# Redesigning a minibinder for a Burkholderiales winged helix-turn-helix transcriptional regulator

Target sequence: MPKKVDTVNQQAGDPVAGVVDALHAVVHRLRAAAAAEPLEDGLAPMEGRALGFFLRQPGATASQLVEHSGRDKAQVARLVAVLRERGLLEARPDEQDRRISRLHPTAAAARLHQRVMQVRRRSAAQALAVLNQDEQRQLQALLQRVAAGG

Starting binder: SEDEAVVKIFYGLNIYKAILKKQIEELEKKGDEGSEELKFLKKQKSDVEDLIDFFYDPAEDIFESNGQADLFYFIYNIQ

Co-folded model of the target and the binder:
Amino acid sequence: MPKKVDTVNQQAGDPVAGVVDALHAVVHRLRAAAAAEPLEDGLAPMEGRALGFFLRQPGATASQLVEHSGRDKAQVARLVAVLRERGLLEARPDEQDRRISRLHPTAAAARLHQRVMQVRRRSAAQALAVLNQDEQRQLQALLQRVAAGG
Amino acid sequence: SEDEAVVKIFYGLNIYKAILKKQIEELEKKGDEGSEELKFLKKQKSDVEDLIDFFYDPAEDIFESNGQADLFYFIYNIQ
């Protein structure tokens, strides 16, 4: 059973603490919901980002993903290798400089990514469904206050 | 709607990541490397980063469809 939220010790004038507690609870529910999704051969979170990047920019390079994602070259190289091994990306040499490897998503990649996107949207809605509309408004208001800096 | 849920969650995750990053930096400045609190915060931050990646593509799609691409990148880069 989840722990009862202890609100007795919260400082009344510190909305950041309330937002942090709420975000922790949301993270817990999202992880549980993600683990429950029946998606055989899905995409790890960063695999989905990488595939989405190449779906929007077919023929981009791994270096362009490094720049876009802020991940280091070694991480991106391993990620691209996994996606190629799964048949989700194809490498083709650049027409003008054949030393440059350009990455093209396959039709299978597009289909898998679309299904994963739908699952992730439903996971978000499912996680917030445990809150009624008033509670969702309160959570939104707390987040907006933190983002505005007070 | 499903889109509103994605937006709210993505926003909250990026705020929480920034809070965790600051808390971790403060403990590291004090030389508390290896403490149980630091280990816990780093695990929480890693979990949050995975969820940000999980929701990144649907969030980006929604913000871009609404003409709000600049806001998406502002949220993603919250320090």
């Amino acid at each position: 059973m989840p722990k009862k939220v202890d609100t007795v010790n919260q400082q009344a004038g510190d909305p950041v603490a309330g937002v942090v507690d709420a975000l922790h609870a949301v993270v817990h529910r999202l992880r549980a919901a993600a683990a429950a999704e029946p998606l055989e051969d899905g995409l790890a979170p960063m695999e989905g980002r990488a595939l989405g990047f190449f779906l929007r920019q077919p023929g981009a390079t791994a270096s362009q993903l490094v720049e876009h994602s802020g991940r280091d070259k070694a991480q991106v190289a391993r990620l691209v290798a996994v996606l190629r091994e799964r048949g989700l990306l194809e490498a083709r040499p650049d027409e003008q400089d054949r030393r440059i490897s350009r990455l093209h998503p396959t039709a299978a990649a597009a289909r898998l990514h679309q299904r994963v996107m739908q699952v992730r949207r439903r996971s978000a809605a499912q996680a917030l469904a445990v809150l009624n509309q008033d509670e969702q408004r309160q959570l939104q208001a707390l987040l907006q206050r933190v983002a505005a800096g007070g | 709607s499903e889109d509103e849920a994605v937006v709210k969650i993505f926003y909250g995750l990026n705020i929480y990541k920034a809070i965790l990053k600051k808390q971790i930096e403060e403990l590291e400045k004090k030389g508390d490397e290896g403490s149980e609190e630091l280990k816990f915060l780093k695990k929480q931050k890693s979990d949050v980063e995975d969820l940000i990646d999980f929701f990144y593509d649907p969030a980006e799609d929604i913000f871009e469809s609404n003409g709000q691409a600049d806001l998406f990148y502002f949220i993603y880069n919250i320090q």

Every structure and binding outcome here comes from computation, not from measurement.

## Helix 2's acidic residues and the interface's edges

If we make D53F + E60N, do we lose predicted affinity?

Prediction: Yes, it falls. The binder's Asp53 forms salt bridges with target Arg49 and Arg71 and rests against Pro45 and Met46, whereas phenylalanine only leans on Arg49. Binder Asn60 gives up Glu60's salt bridge to target Arg56. Removing negative charge from this arginine-rich surface is the likely cost.

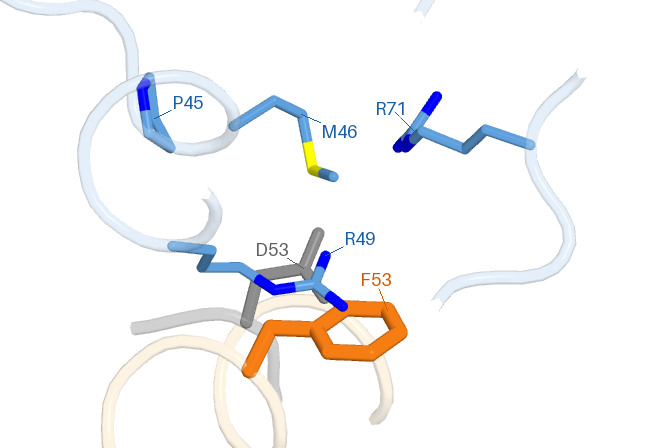
D53F beside target Pro45, Met46, Arg49 and Arg71, with the old side chain gray, the new one orange and target residues blue. Throughout, dashed lines are the polar contacts of just the one model drawn; some don't hold up in repeat predictions, and the text doesn't count them.

What is the expected binding outcome of I78L?

Prediction: Probably unchanged binding. Ile78, in the binder's tail, has no lasting target contact, and leucine only grazes target Ala147. The starting design stays.

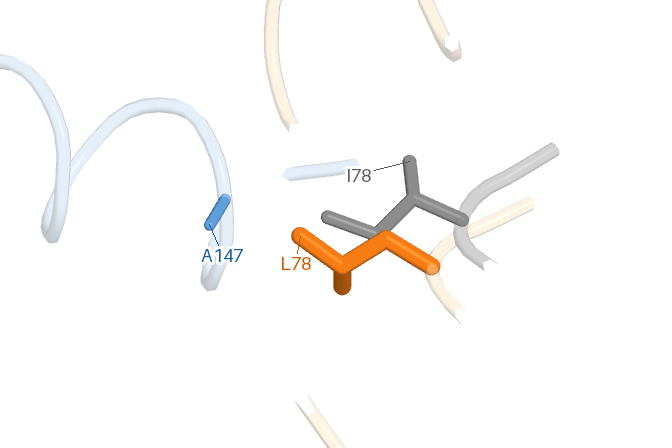
I78L beside target Ala147.

Would you keep the Y11I variant or drop it?

Prediction: Either way; binding hardly shifts. Tyr11, on binder helix 1, holds no consistent contact, and isoleucine just brushes target Gln144. It is not carried forward.

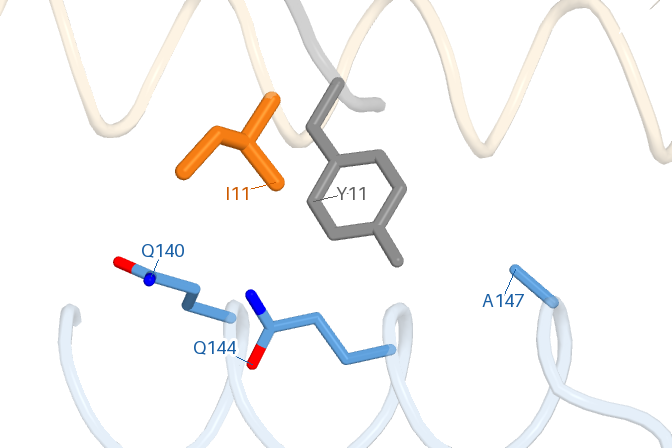
Y11I near target Gln140, Gln144 and Ala147.

If we make D47S + E60P, do we lose predicted affinity?

Prediction: Yes, it falls sharply, and the binder cannot be placed reliably. The replacements remove binder Asp47's salt bridge to target Arg31 and Glu60's to target Arg56. Proline may also distort helix 2, since it lacks a backbone hydrogen to donate.

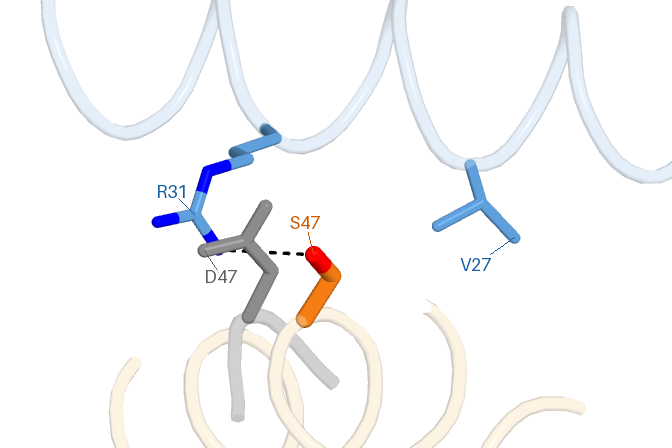
D47S near target Val27 and Arg31.

## The nonpolar faces of helices 1 and 2

What is the expected binding outcome of F54W + F55Y?

Prediction: Probably unchanged binding. Binder Trp54 retains phenylalanine's contacts with target Ala34, Arg120 and Ser123, trading Pro45 for Glu37 and Val119. Binder Tyr55 adds a hydrogen bond to target Ser123, but the Asp53 salt bridge to target Arg71 disappears. Gains and losses may cancel, and neither replacement is adopted.

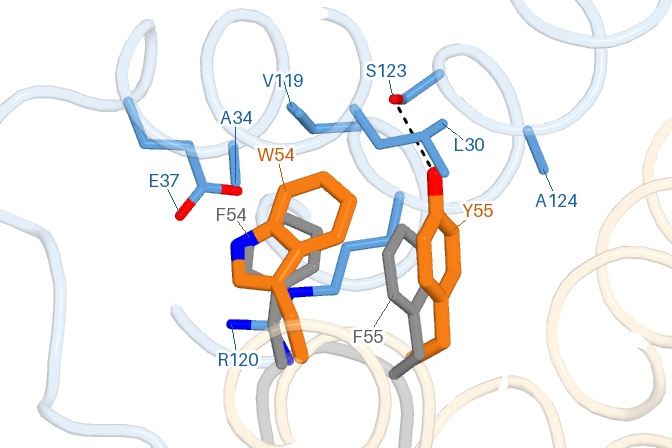
F54W + F55Y among target residues including Ala34, Glu37, Arg120 and Ser123.

Would you keep the A5V + L51W variant or drop it?

Prediction: Drop it; binding suffers badly, leaving no trustworthy docked structure. Binder Ala5 sits against target Ala124 and Ala125, and binder Leu51 nestles among target Val27, Leu30 and Arg31. Both replacements add bulk, so crowding at either site is plausible.

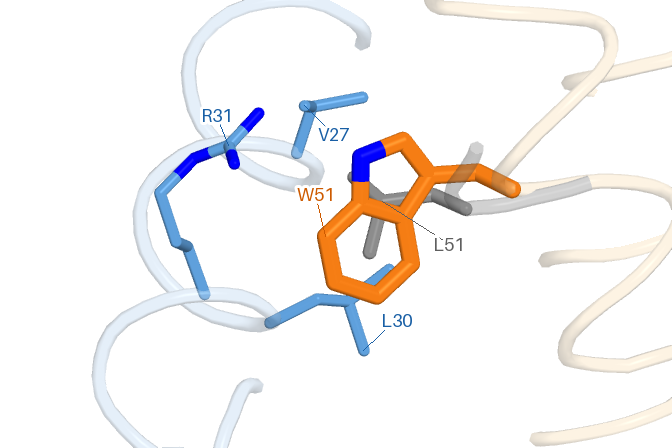
L51W beside target Val27, Leu30 and Arg31.

If we make I15E + D57L, do we lose predicted affinity?

Prediction: No, it holds about level. Binder Glu15 touches target Gln144 in place of Leu143 and Ala147. Binder Leu57 loses aspartate's salt bridge to target Arg56 and hydrogen bond to His113, but fits against Gly48, His113 and Met117. Position 57 apparently can do without a charge. The pair is set aside.

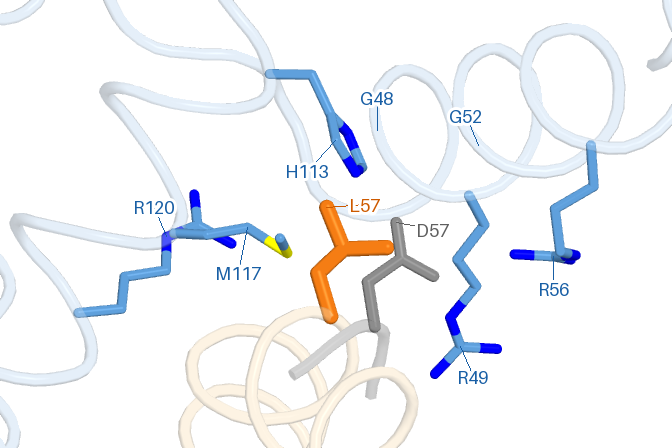
D57L among target residues including Gly48, Arg56, His113 and Met117.

What is the expected binding outcome of I9M?

Prediction: Probably unchanged binding. Binder Ile9 contacts target Ala124 and Leu128; methionine keeps Leu128 and swaps Ala124 for Leu30. This looks like an even exchange of nonpolar contacts, and Ile9 stays.

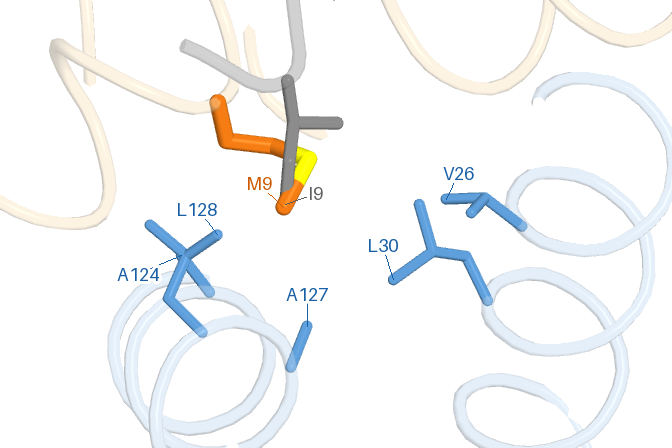
I9M near target Val26, Leu30, Ala124, Ala127 and Leu128.

Would you keep the Y16N + F55I variant or drop it?

Prediction: Drop it; binding weakens. Binder Tyr16 covers target Leu23 and Val27, while asparagine reaches only Leu23. Binder Phe55 lies against target Ala124, which isoleucine scarcely meets. New contacts appear elsewhere, but seemingly cannot make up for two lost aromatic rings.

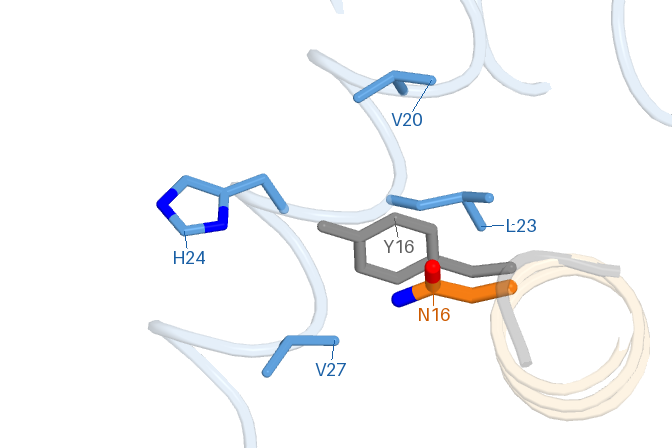
Y16N beside target Val20, Leu23, His24 and Val27.

## Around the target's arginines

If we make E2Y + Y56Q, do we lose predicted affinity?

Prediction: Yes, a great deal, and the binder's position becomes uncertain. Binder Glu2 lies against target Arg121, Arg122 and Ala125, a basic setting that should suit an acid. Binder Tyr56 rests on target Arg49 and hydrogen-bonds to His68. Either loss could be responsible.

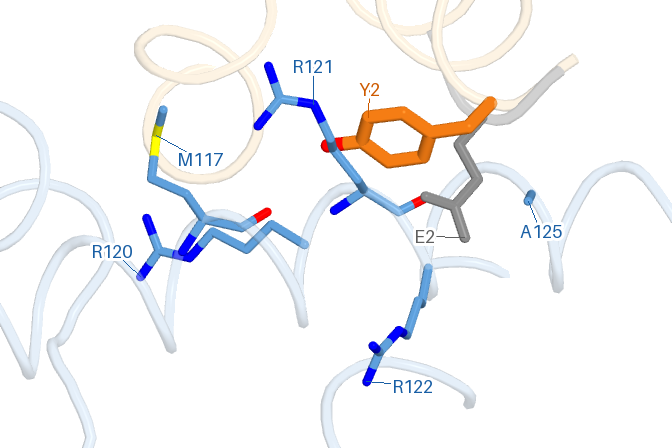
E2Y, overlaid on the earlier design's pose, near target Arg121, Arg122 and Ala125.

What is the expected binding outcome of G12A + F54Y?

Prediction: Probably improved binding. Binder Gly12 hardly reaches target Leu143, but alanine's methyl group settles against it, and alanine generally favors a helix. Binder Tyr54 keeps the contacts with target Ala34, Pro45 and Arg120 while adding hydrogen bonds to Glu37 and Ser123. Either replacement may contribute, and both enter the best design so far.

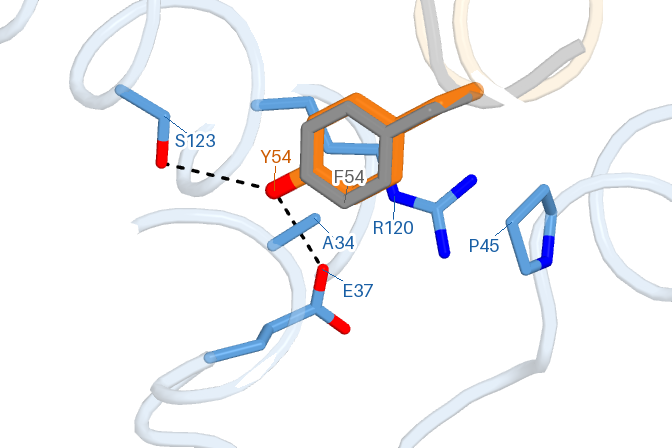
F54Y among target Ala34, Glu37, Pro45, Arg120 and Ser123.

Would you keep the E36D + D47E variant or drop it?

Prediction: Either way; binding stays about the same. Binder position 36 has no regular target contact with either acid. Binder Glu47 still touches target Arg31 but lacks aspartate's salt bridge, suggesting that bridge is not essential. The best design so far stands.

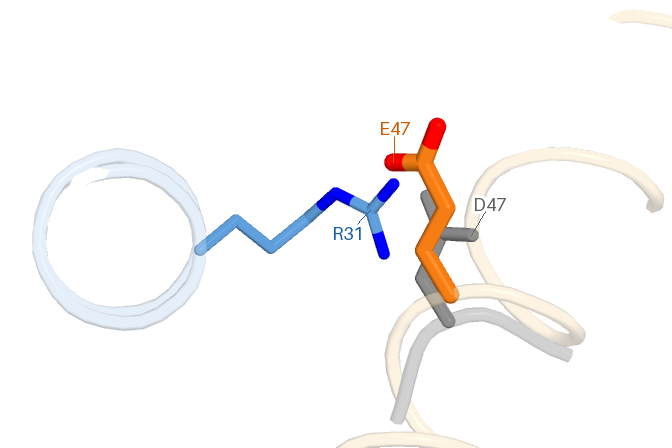
D47E beside target Arg31.

If we make D53E + F55H, do we lose predicted affinity?

Prediction: Yes, it drops steeply, with no dependable binding pose. Glutamate preserves binder Asp53's charge, but its extra length may spoil the fit to target Arg49 and Arg71. Histidine puts a polar ring where binder Phe55 now meets target Leu30, Arg120 and Ala124. The two effects cannot be separated.

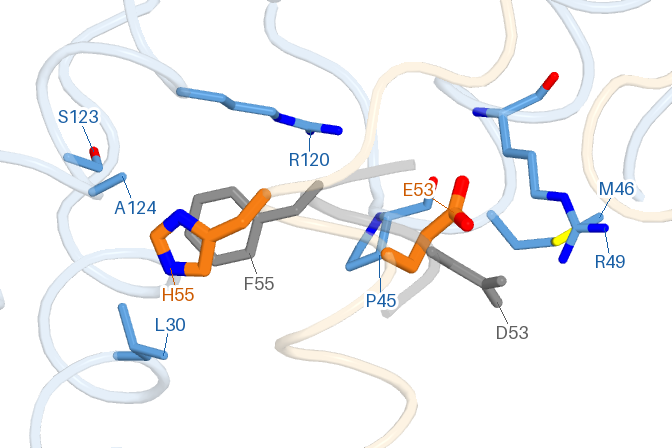
D53E + F55H, overlaid on the earlier design's pose, near target Leu30, Arg49, Arg120 and Ala124.

What is the expected binding outcome of I15M + D53S?

Prediction: Probably diminished binding. Binder Met15 keeps isoleucine's contact with target Leu143 and exchanges Val146 for Gln144 and Ala147. Binder Ser53 forfeits the salt bridges to target Arg49 and Arg71 and only skims the surface, which seems the likelier cause.

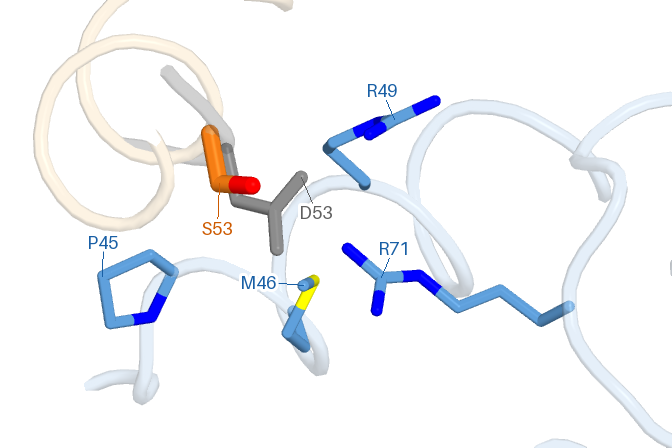
D53S near target Pro45, Met46, Arg49 and Arg71.

## Helix 1 and the patch around target His113

Would you keep the Y11I + D57N variant or drop it?

Prediction: Keep it; binding improves on the best design so far. Binder Ile11 lies against target Leu143 and Val146, where tyrosine only grazed Ala147. Binder Asn57 trades aspartate's bonds to target Arg56 and His113 for a hydrogen bond to the Gly48 backbone, something an amide can donate. Y11I alone was neutral, which hints at Asn57, but that was in a different background. Both carry forward.

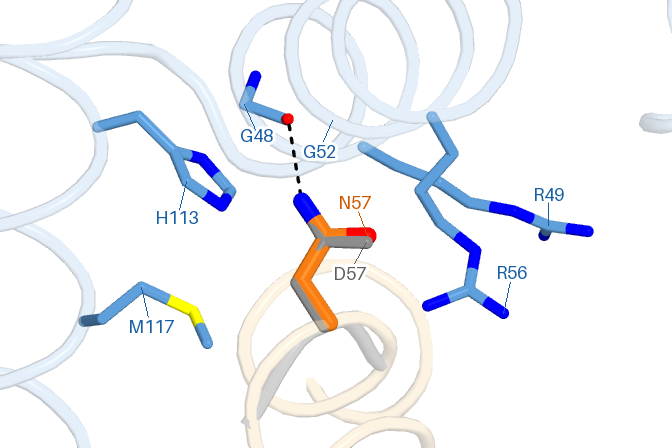
D57N among target residues including Gly48, Arg56, His113 and Met117.

If we make K8I, do we lose predicted affinity?

Prediction: No, we gain it. Binder Lys8 touches target Leu128 and Leu143; isoleucine keeps Leu128 and picks up Gln136, Leu139 and Gln140 instead of Leu143. A branched nonpolar side chain probably suits this leucine-lined patch better than a charged one. Binder Glu4 also gains a salt bridge to target Arg137. K8I is kept.

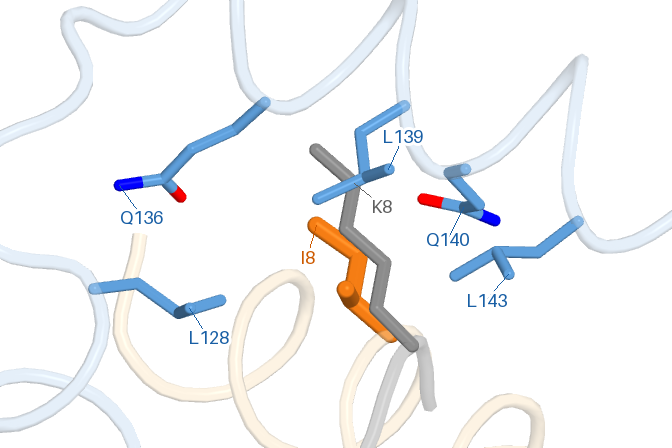
K8I among target Leu128, Gln136, Leu139, Gln140 and Leu143.

## What this target wants from a binder

The best design overall carries K8I + Y11I + G12A + F54Y + D57N. It has a confidently modelled interface and is predicted to bind far better than the start.

Final binder: SEDEAVVIIFIALNIYKAILKKQIEELEKKGDEGSEELKFLKKQKSDVEDLIDYFYNPAEDIFESNGQADLFYFIYNIQ

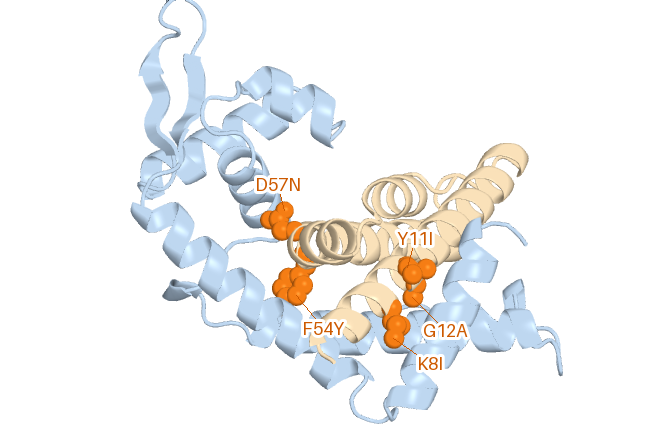
The final complex, with the target pale blue, the binder pale orange and side chains that differ from the start as orange spheres.

On binder helix 1, the predictions favor nonpolar side chains facing target Leu128, Leu139 and Leu143: Ile8, Ile11 and a small Ala12. Only K8I improves the predicted binding as a lone replacement. Binder positions 9 and 15 appear more forgiving.

In the middle, they favor retaining binder Tyr16, Leu51 and Phe55 over the target's nonpolar Leu23, Val27, Leu30 and Ala124. Binder position 54 suits an aromatic ring, with tyrosine adding a hydrogen bond to target Ser123, and position 57 suits a neutral amide beside target Gly48.

Facing the target's arginines, they favor acids, especially binder Asp53 at Arg49 and Arg71 and Glu60 at Arg56. Every candidate that changes either one fares worse.

The predictions also argue against proline within binder helix 2, extra bulk at positions 5 and 51, smaller or more polar substitutes for Tyr16, Phe55 and Tyr56, and tyrosine in place of Glu2. All these warnings come from paired replacements, so the blame on any single position remains an inference.